User: The target is a bacterial EthD family reductase. Where does the starting antibody Fv sit on it?

Target: MVRITVLYPAGEGKKFDHDYYVRKHMALVRQRLGKYGLVRTEVDKGVAGGAPGAPAPYVTAGHLYFNALADFQKGMGEHGKEIMADVPNYTNIQPQIQISEIIG

Starting Fv: VH: EVKLVESGGGLVQPGGSLSLSCAASGFRFVRASMTWVRQPPGKALEWLALINSFLMGQTTEYSASVKGRFTISRDNSQSILYLQMNALRAEDSATYYCTRLFDMQPYMGYWGQGTTLTVSS VL: DIQMTQSPASLSVSVGETVTITCRATKNDDKYLAWYQQKQGRSPQLLVYAGKRLADGVPSRFSGSGSGTQFSLRINSLQSEDFGNYYCQHDDDDPETFGGGTKLEIK

A model of the two together, with the target as the first chain:
Amino acid sequence: MVRITVLYPAGEGKKFDHDYYVRKHMALVRQRLGKYGLVRTEVDKGVAGGAPGAPAPYVTAGHLYFNALADFQKGMGEHGKEIMADVPNYTNIQPQIQISEIIG
Amino acid sequence: EVKLVESGGGLVQPGGSLSLSCAASGFRFVRASMTWVRQPPGKALEWLALINSFLMGQTTEYSASVKGRFTISRDNSQSILYLQMNALRAEDSATYYCTRLFDMQPYMGYWGQGTTLTVSS
Amino acid sequence: DIQMTQSPASLSVSVGETVTITCRATKNDDKYLAWYQQKQGRSPQLLVYAGKRLADGVPSRFSGSGSGTQFSLRINSLQSEDFGNYYCQHDDDDPETFGGGTKLEIK
């Protein structure tokens, strides 16, 4: 099982619409990628950093769980353009992406 | 800074073949979807081909005008985009641009300077 | 297959005037366009994306609008550096299609 983590860094002038992301964007993701082995999704809202008084380094993290990376790649090859075209509707943040194998 | 440098243009006879390359630097090439766009002298821009990022399975798409004759490919280890052009015609004469989409966004945010192909007998 | 009809093809105007360029798609959807500027002898540059967002460094005198099948690029208070060619593009369709272009010339 792999996890694709989409991180939205905090920063001056950066905007993020959490309601749209949770209710519209992630619904679109599940609707389009569900048939490609998507197991579940999770959305995190940043609360704080790891030092006293530190702000969260990321305003949001989205997590997609797939049986295999190839399944995610196939789904994104078919529907990724539509999914990515929705991004400006909720944020002006350039996301950072990490692919992880779940080993614990 | 993002930099895209096309090369390989020149003179070719009708029916000939040519390979263009685009050297990319200043960004994580493997994470980018890349395109080729051409412009005949004094004419409009024409999108030709797309190759998606690694995360999107590196799938390819072609315009009807070049499908079956042109092949887009990428070398992620060298950060080079390619366009193999076969069965060239006079109407393929143009300046060819390498472009990069924004990460996870379908907009051509970055353009190279172009390389010129002339197809004539 | 989506076709983009861009108008006018050519426009001759004076500095300080306001210009509107339009694009029409053959299919109605809820998508937005991108707009590109190409100055003489230069590569194209992104002006507007997602229908109305300005690319970095683009002056606020540029604005994009519209939805469905009709979209516009407006240039308020035209400057001498604004002449050149302008192209629209559907930003999320396959194949990705450019409009035929608009040549903006100083009168």

Model: The site is a largely helical surface from Leu69 to Asn89, together with loop residue Gln94 and strand residues Ile97 and Ile99. All structures and binding changes here are computed predictions, not laboratory measurements. Binder residues carry H: or L: for heavy or light chain, target residues have no prefix, and numbering is sequential along each chain.

At the start, CDR-H2 lies against Phe72, Met76 and the strand, CDR-H3 covers Met84 and Ala85, and the light chain reaches Lys81 and Pro88.

User: What does H:M56F do?

Model: It gives a predicted gain and becomes the running best. In CDR-H2, H:Met56 rests against Met76, Gly80 and Met84. Phenylalanine keeps those partners and adds a backbone hydrogen bond with Gly77. Its flat ring plausibly suits the space that Gly80 leaves between the methionines. Elsewhere, H:Thr59 meets Gly77 and L:Lys31 forms a salt bridge with Asp86, although H:Phe54 leaves Leu69 and L:Asp93 approaches the like-charged Glu82.

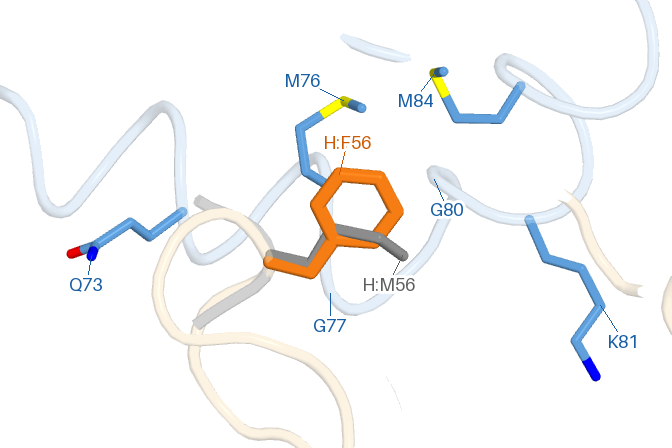
H:M56F, with the old side chain gray, the new one orange, and target residues including Met76, Gly80 and Met84 blue. Here and below, any dashes link polar atoms that lie close in one sampled model; the description keeps to bonds found in a majority of the models.

User: What about H:N52K with H:M104L?

Model: The pair brings a large predicted loss and is dropped. Beforehand, H:Asn52 grazes Gly77 and H:Met104 lies against Met84. The variant cannot be placed reliably on the target, so there are no new contacts to interpret, and this result alone cannot separate the mutations.

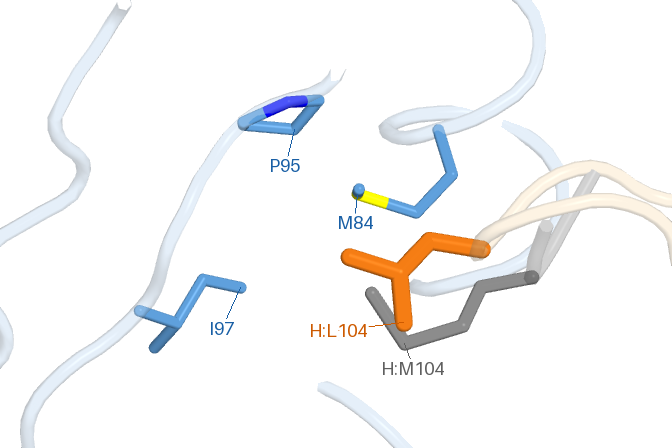
H:M104L beside Met84, Pro95 and Ile97.

User: How does H:G57S fare?

Model: A loss is predicted, so glycine stays. H:Gly57 only brushes Gln73, whereas serine presses against it and hydrogen bonds to the backbones of Gln73 and Lys74. However, the bond between H:Phe56 and Gly77 disappears. A side chain here may shift the loop, costing more than the new bonds return.

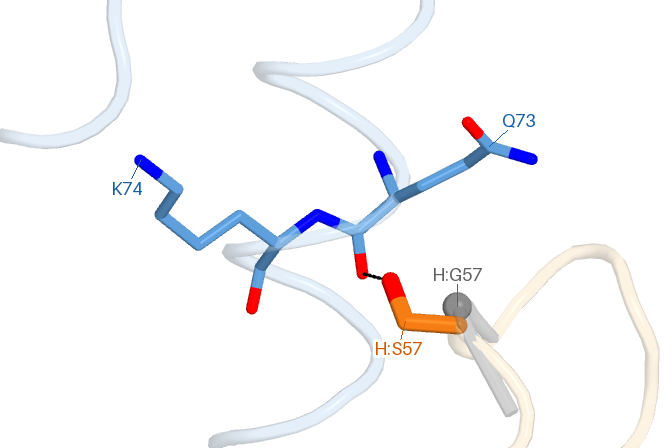
H:G57S with Gln73 and Lys74.

User: And H:R31E together with L:R53Y?

Model: This variant shows a large predicted gain, and both mutations join H:M56F in the running best. Heavy position 31 has no stable target contact just before or after the change. In CDR-L2, L:Arg53 by now only skims Pro88 and Asn92, while tyrosine lies against Pro88 and hydrogen bonds to its backbone.

Aromatic rings often stack well on proline, which offers an explanation, but the charge reversal at H:Glu31 could also contribute. The gain comes even though H:Leu55 loses Phe72, and H:Phe56 and H:Thr59 lose Gly77.

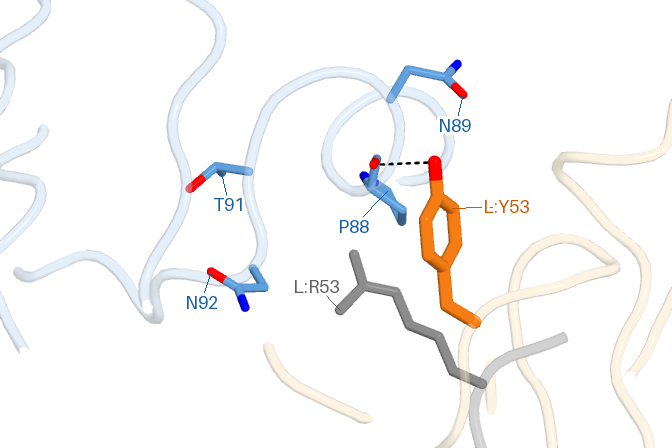
L:R53Y near Pro88, Asn89 and Asn92.

User: What happens with H:F56N and H:M104F?

Model: They produce a large predicted loss, and neither is kept. H:Phe56 and H:Met104 both touch Met84 in the running best, but the variant has no dependable binding geometry. A small, polar asparagine probably covers the methionine patch poorly, though the extra bulk at heavy position 104 may matter too.

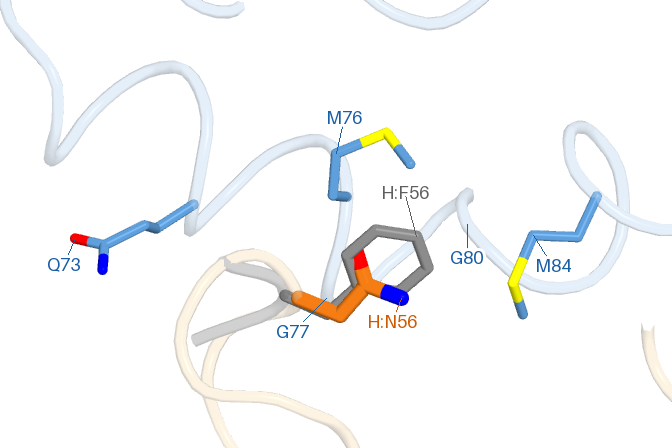
H:F56N facing Met76, Gly80 and Met84.

User: What does H:M104L do alone?

Model: Predicted binding is essentially unchanged, so methionine remains. Leucine, similarly sized and nonpolar, keeps the Met84 contact, while H:Phe56 and H:Thr59 regain Gly77. This points to H:N52K as the likelier cause of the loss when the two are paired, although the surrounding sequence now differs.

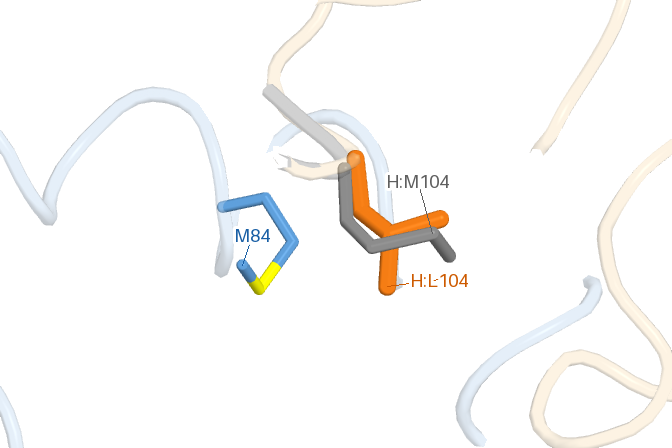
H:M104L next to Met84.

User: How about H:L55S?

Model: The result is a predicted loss, and leucine is retained. H:Leu55 nestles against Ile97 and Ile99 on the strand, while serine makes only glancing contact with Phe72, Gln73, Met76 and Ile99. It seems too short and polar for this greasy surface. L:Lys31 also loses Ala85, and L:Tyr32 loses Lys81.

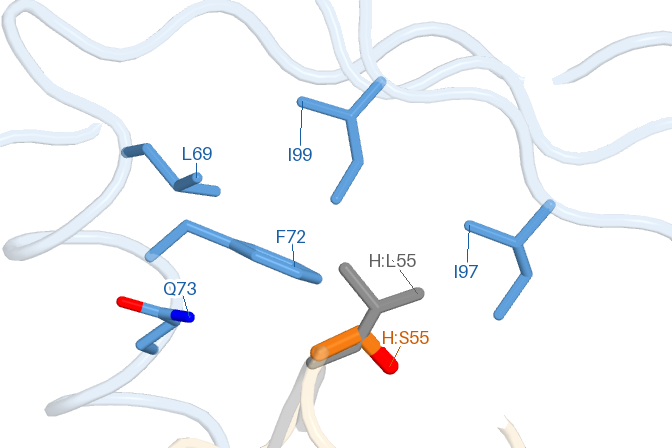
H:L55S among Phe72, Ile97 and Ile99.

User: And if H:L55S is combined with H:D103F?

Model: That is also a predicted loss against the running best, which stands. Serine again gives up close contact with the isoleucines. In CDR-H3, H:Asp103 touches Gln94 and hydrogen bonds to it; phenylalanine stays in contact but has no polar side-chain group for that bond. Its own effect is unclear, since H:L55S already loses ground alone.

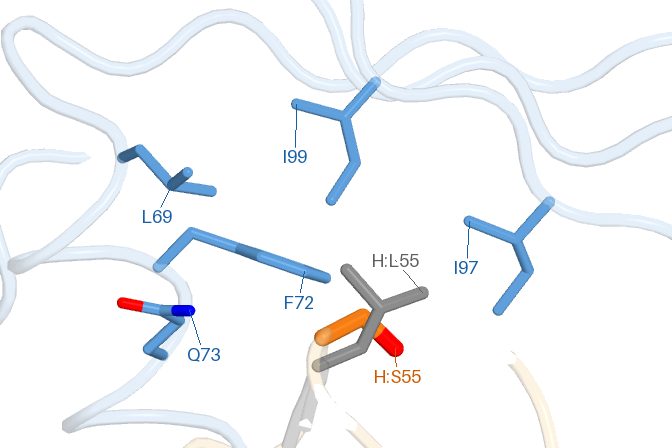
H:L55S from the paired variant, with Phe72, Ile97 and Ile99.

User: What comes of H:F54I plus L:Y49F?

Model: A large predicted loss rules the pair out. In the running best, H:Phe54 hydrogen bonds to Gln73 through its backbone, and framework residue L:Tyr49 leans on Pro88. The variant's placement is too uncertain to read. Branched isoleucine might distort CDR-H2, or the tyrosine hydroxyl might matter, but the contacts cannot say.

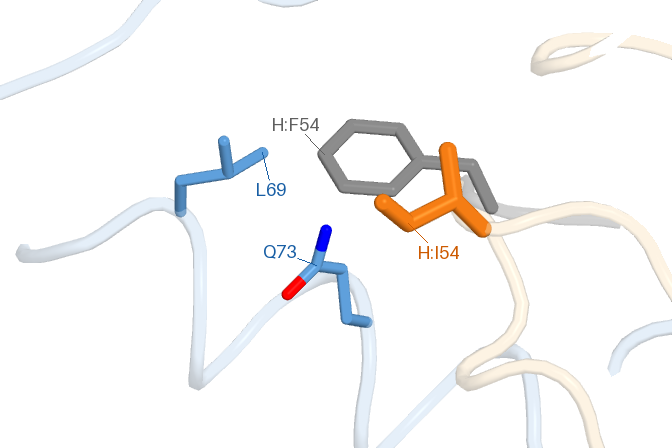
H:F54I alongside Leu69 and Gln73.

User: What about L:Y53D with L:D92F?

Model: Together they give a predicted loss and are set aside. Aspartate forfeits the tyrosine's packing and hydrogen bond at Pro88, and L:Tyr49 loses that proline too. L:Asp92 only brushes Lys81, and its replacement finds no lasting partner. CDR-H2 recovers Phe72 and Gly77, while H:Gln105 loses Met84 and L:Tyr32 loses Lys81. Uncovering Pro88 is a plausible cause, though neither mutation is isolated.

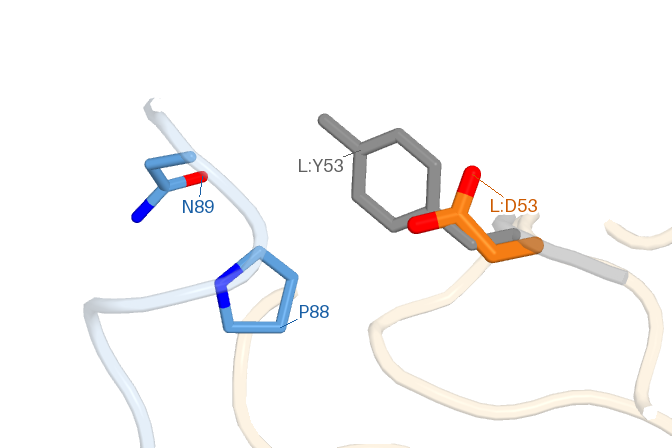
L:Y53D beside Pro88 and Asn89.

User: What is the effect of H:G57I?

Model: The predicted loss is large, so glycine stays. Its light touch on Gln73 gives way to a complex with no trustworthy arrangement. With serine also unfavorable, this suggests that the loop needs glycine's small size or backbone freedom.

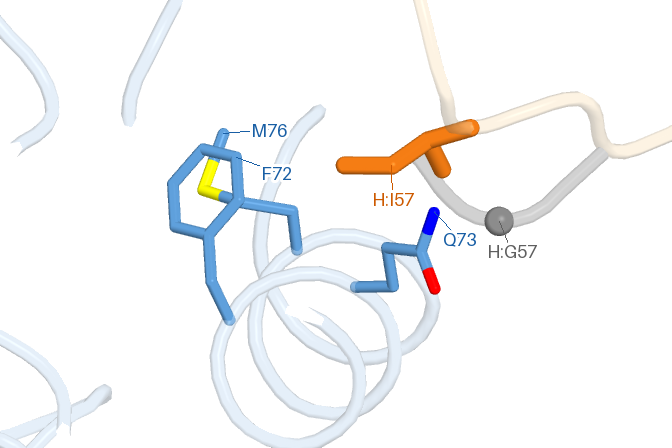
H:G57I near Phe72, Gln73 and Met76.

User: How does H:Q105V compare?

Model: It comes out as a predicted loss and is not carried forward. H:Gln105 spans Met84 and Pro88, whereas the shorter valine reaches only Pro88. H:Pro106 picks up Met84, but L:Lys31 and L:Tyr32 lose Ala85, and the latter also loses Lys81. Reach may matter more here than hydrophobicity.

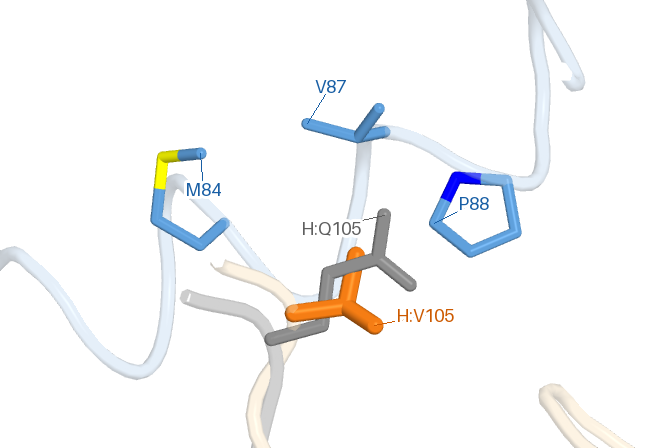
H:Q105V with Met84, Val87 and Pro88.

User: And H:M104F with L:Y53R?

Model: This combination yields a predicted loss, leaving the running best in place. Phenylalanine keeps Met84 and adds Pro95 and Ile97, while arginine preserves both the packing and the hydrogen bond at Pro88. H:Leu55 regains Phe72, and H:Gln105 loses Met84. These contacts do not readily explain the loss, and either mutation could be responsible.

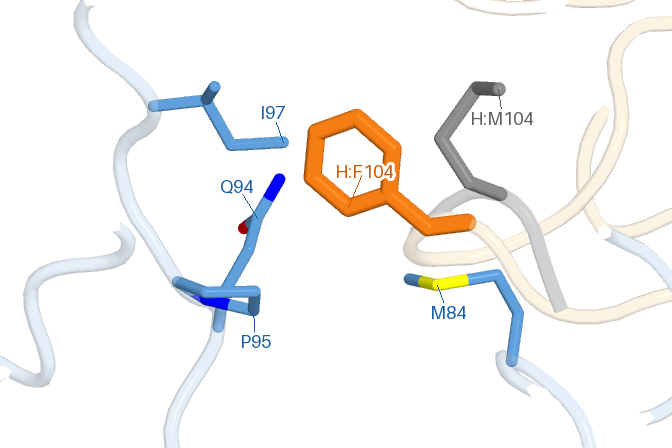
H:M104F facing Met84, Pro95 and Ile97.

User: What does H:F56W do?

Model: It causes a large predicted loss, so phenylalanine is kept. Tryptophan still touches Met76, Gly80 and Met84 and extends to Lys81. H:Met104 gains Ile97, but H:Gln105 loses Met84 and L:Lys31 loses Ala85. The bigger ring may nudge neighboring loops out of position, though the contact changes look modest for such a loss.

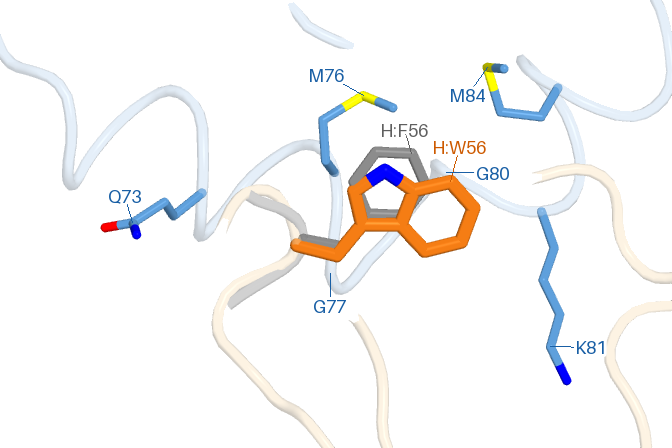
H:F56W among Met76, Gly80, Lys81 and Met84.

User: How about L:G51A?

Model: The prediction is about level, and the mutation is not adopted. Neither glycine nor alanine holds a target contact here, although H:Thr59 regains Gly77 elsewhere. An added methyl group away from the target appears to be tolerated.

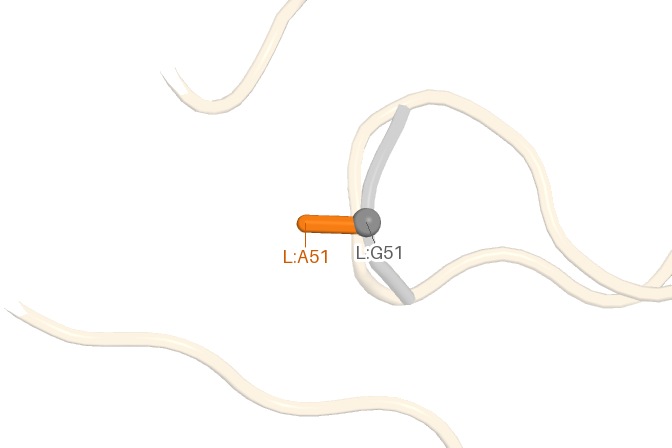
L:G51A, with no target residue close enough to draw.

User: Which design is best overall?

Model: The one carrying H:R31E, H:M56F and L:R53Y, which has a large predicted gain over the start and a confidently modelled interface.

Final Fv: VH: EVKLVESGGGLVQPGGSLSLSCAASGFRFVEASMTWVRQPPGKALEWLALINSFLFGQTTEYSASVKGRFTISRDNSQSILYLQMNALRAEDSATYYCTRLFDMQPYMGYWGQGTTLTVSS VL: DIQMTQSPASLSVSVGETVTITCRATKNDDKYLAWYQQKQGRSPQLLVYAGKYLADGVPSRFSGSGSGTQFSLRINSLQSEDFGNYYCQHDDDDPETFGGGTKLEIK

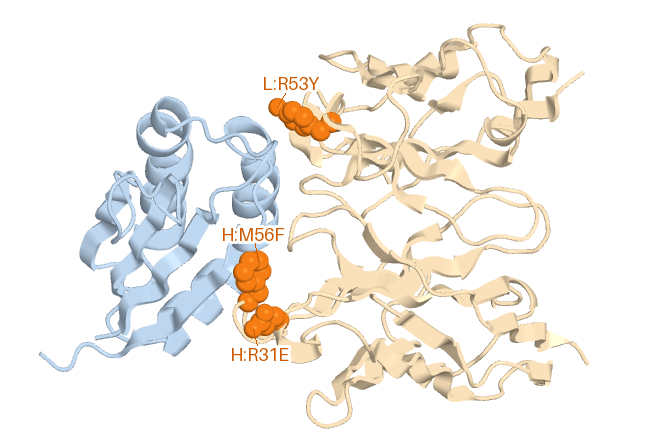
The final complex, with the target pale blue, the binder pale orange, and side chains that differ from the start as orange spheres.

User: What does this target want from a binder?

Model: The predictions favor nonpolar side chains of fitting size in CDR-H2: H:Leu55 against Ile97 and Ile99, and H:Phe56 over Met76, Gly80 and Met84, followed by a glycine at heavy position 57. In CDR-H3, they favor methionine or leucine at position 104 against Met84, and the reach of H:Gln105 across Met84 and Pro88.

Aromatic cover of Pro88 by L:Tyr53 and L:Tyr49 also appears favorable, though that evidence comes from paired mutations. Polar contacts complete the modelled interface: H:Asp103 hydrogen bonds to Gln94, while H:Glu61 and L:Asp91, neither of them varied, form salt bridges with Lys81.

The predictions disfavor serine at heavy position 55, tryptophan at 56, serine or isoleucine at 57 and valine at 105, and less certainly lysine at heavy position 52 and aspartate at light position 53. Extra contacts alone are a poor guide: the favored side chains seem to fit their own patch while leaving neighboring loops seated.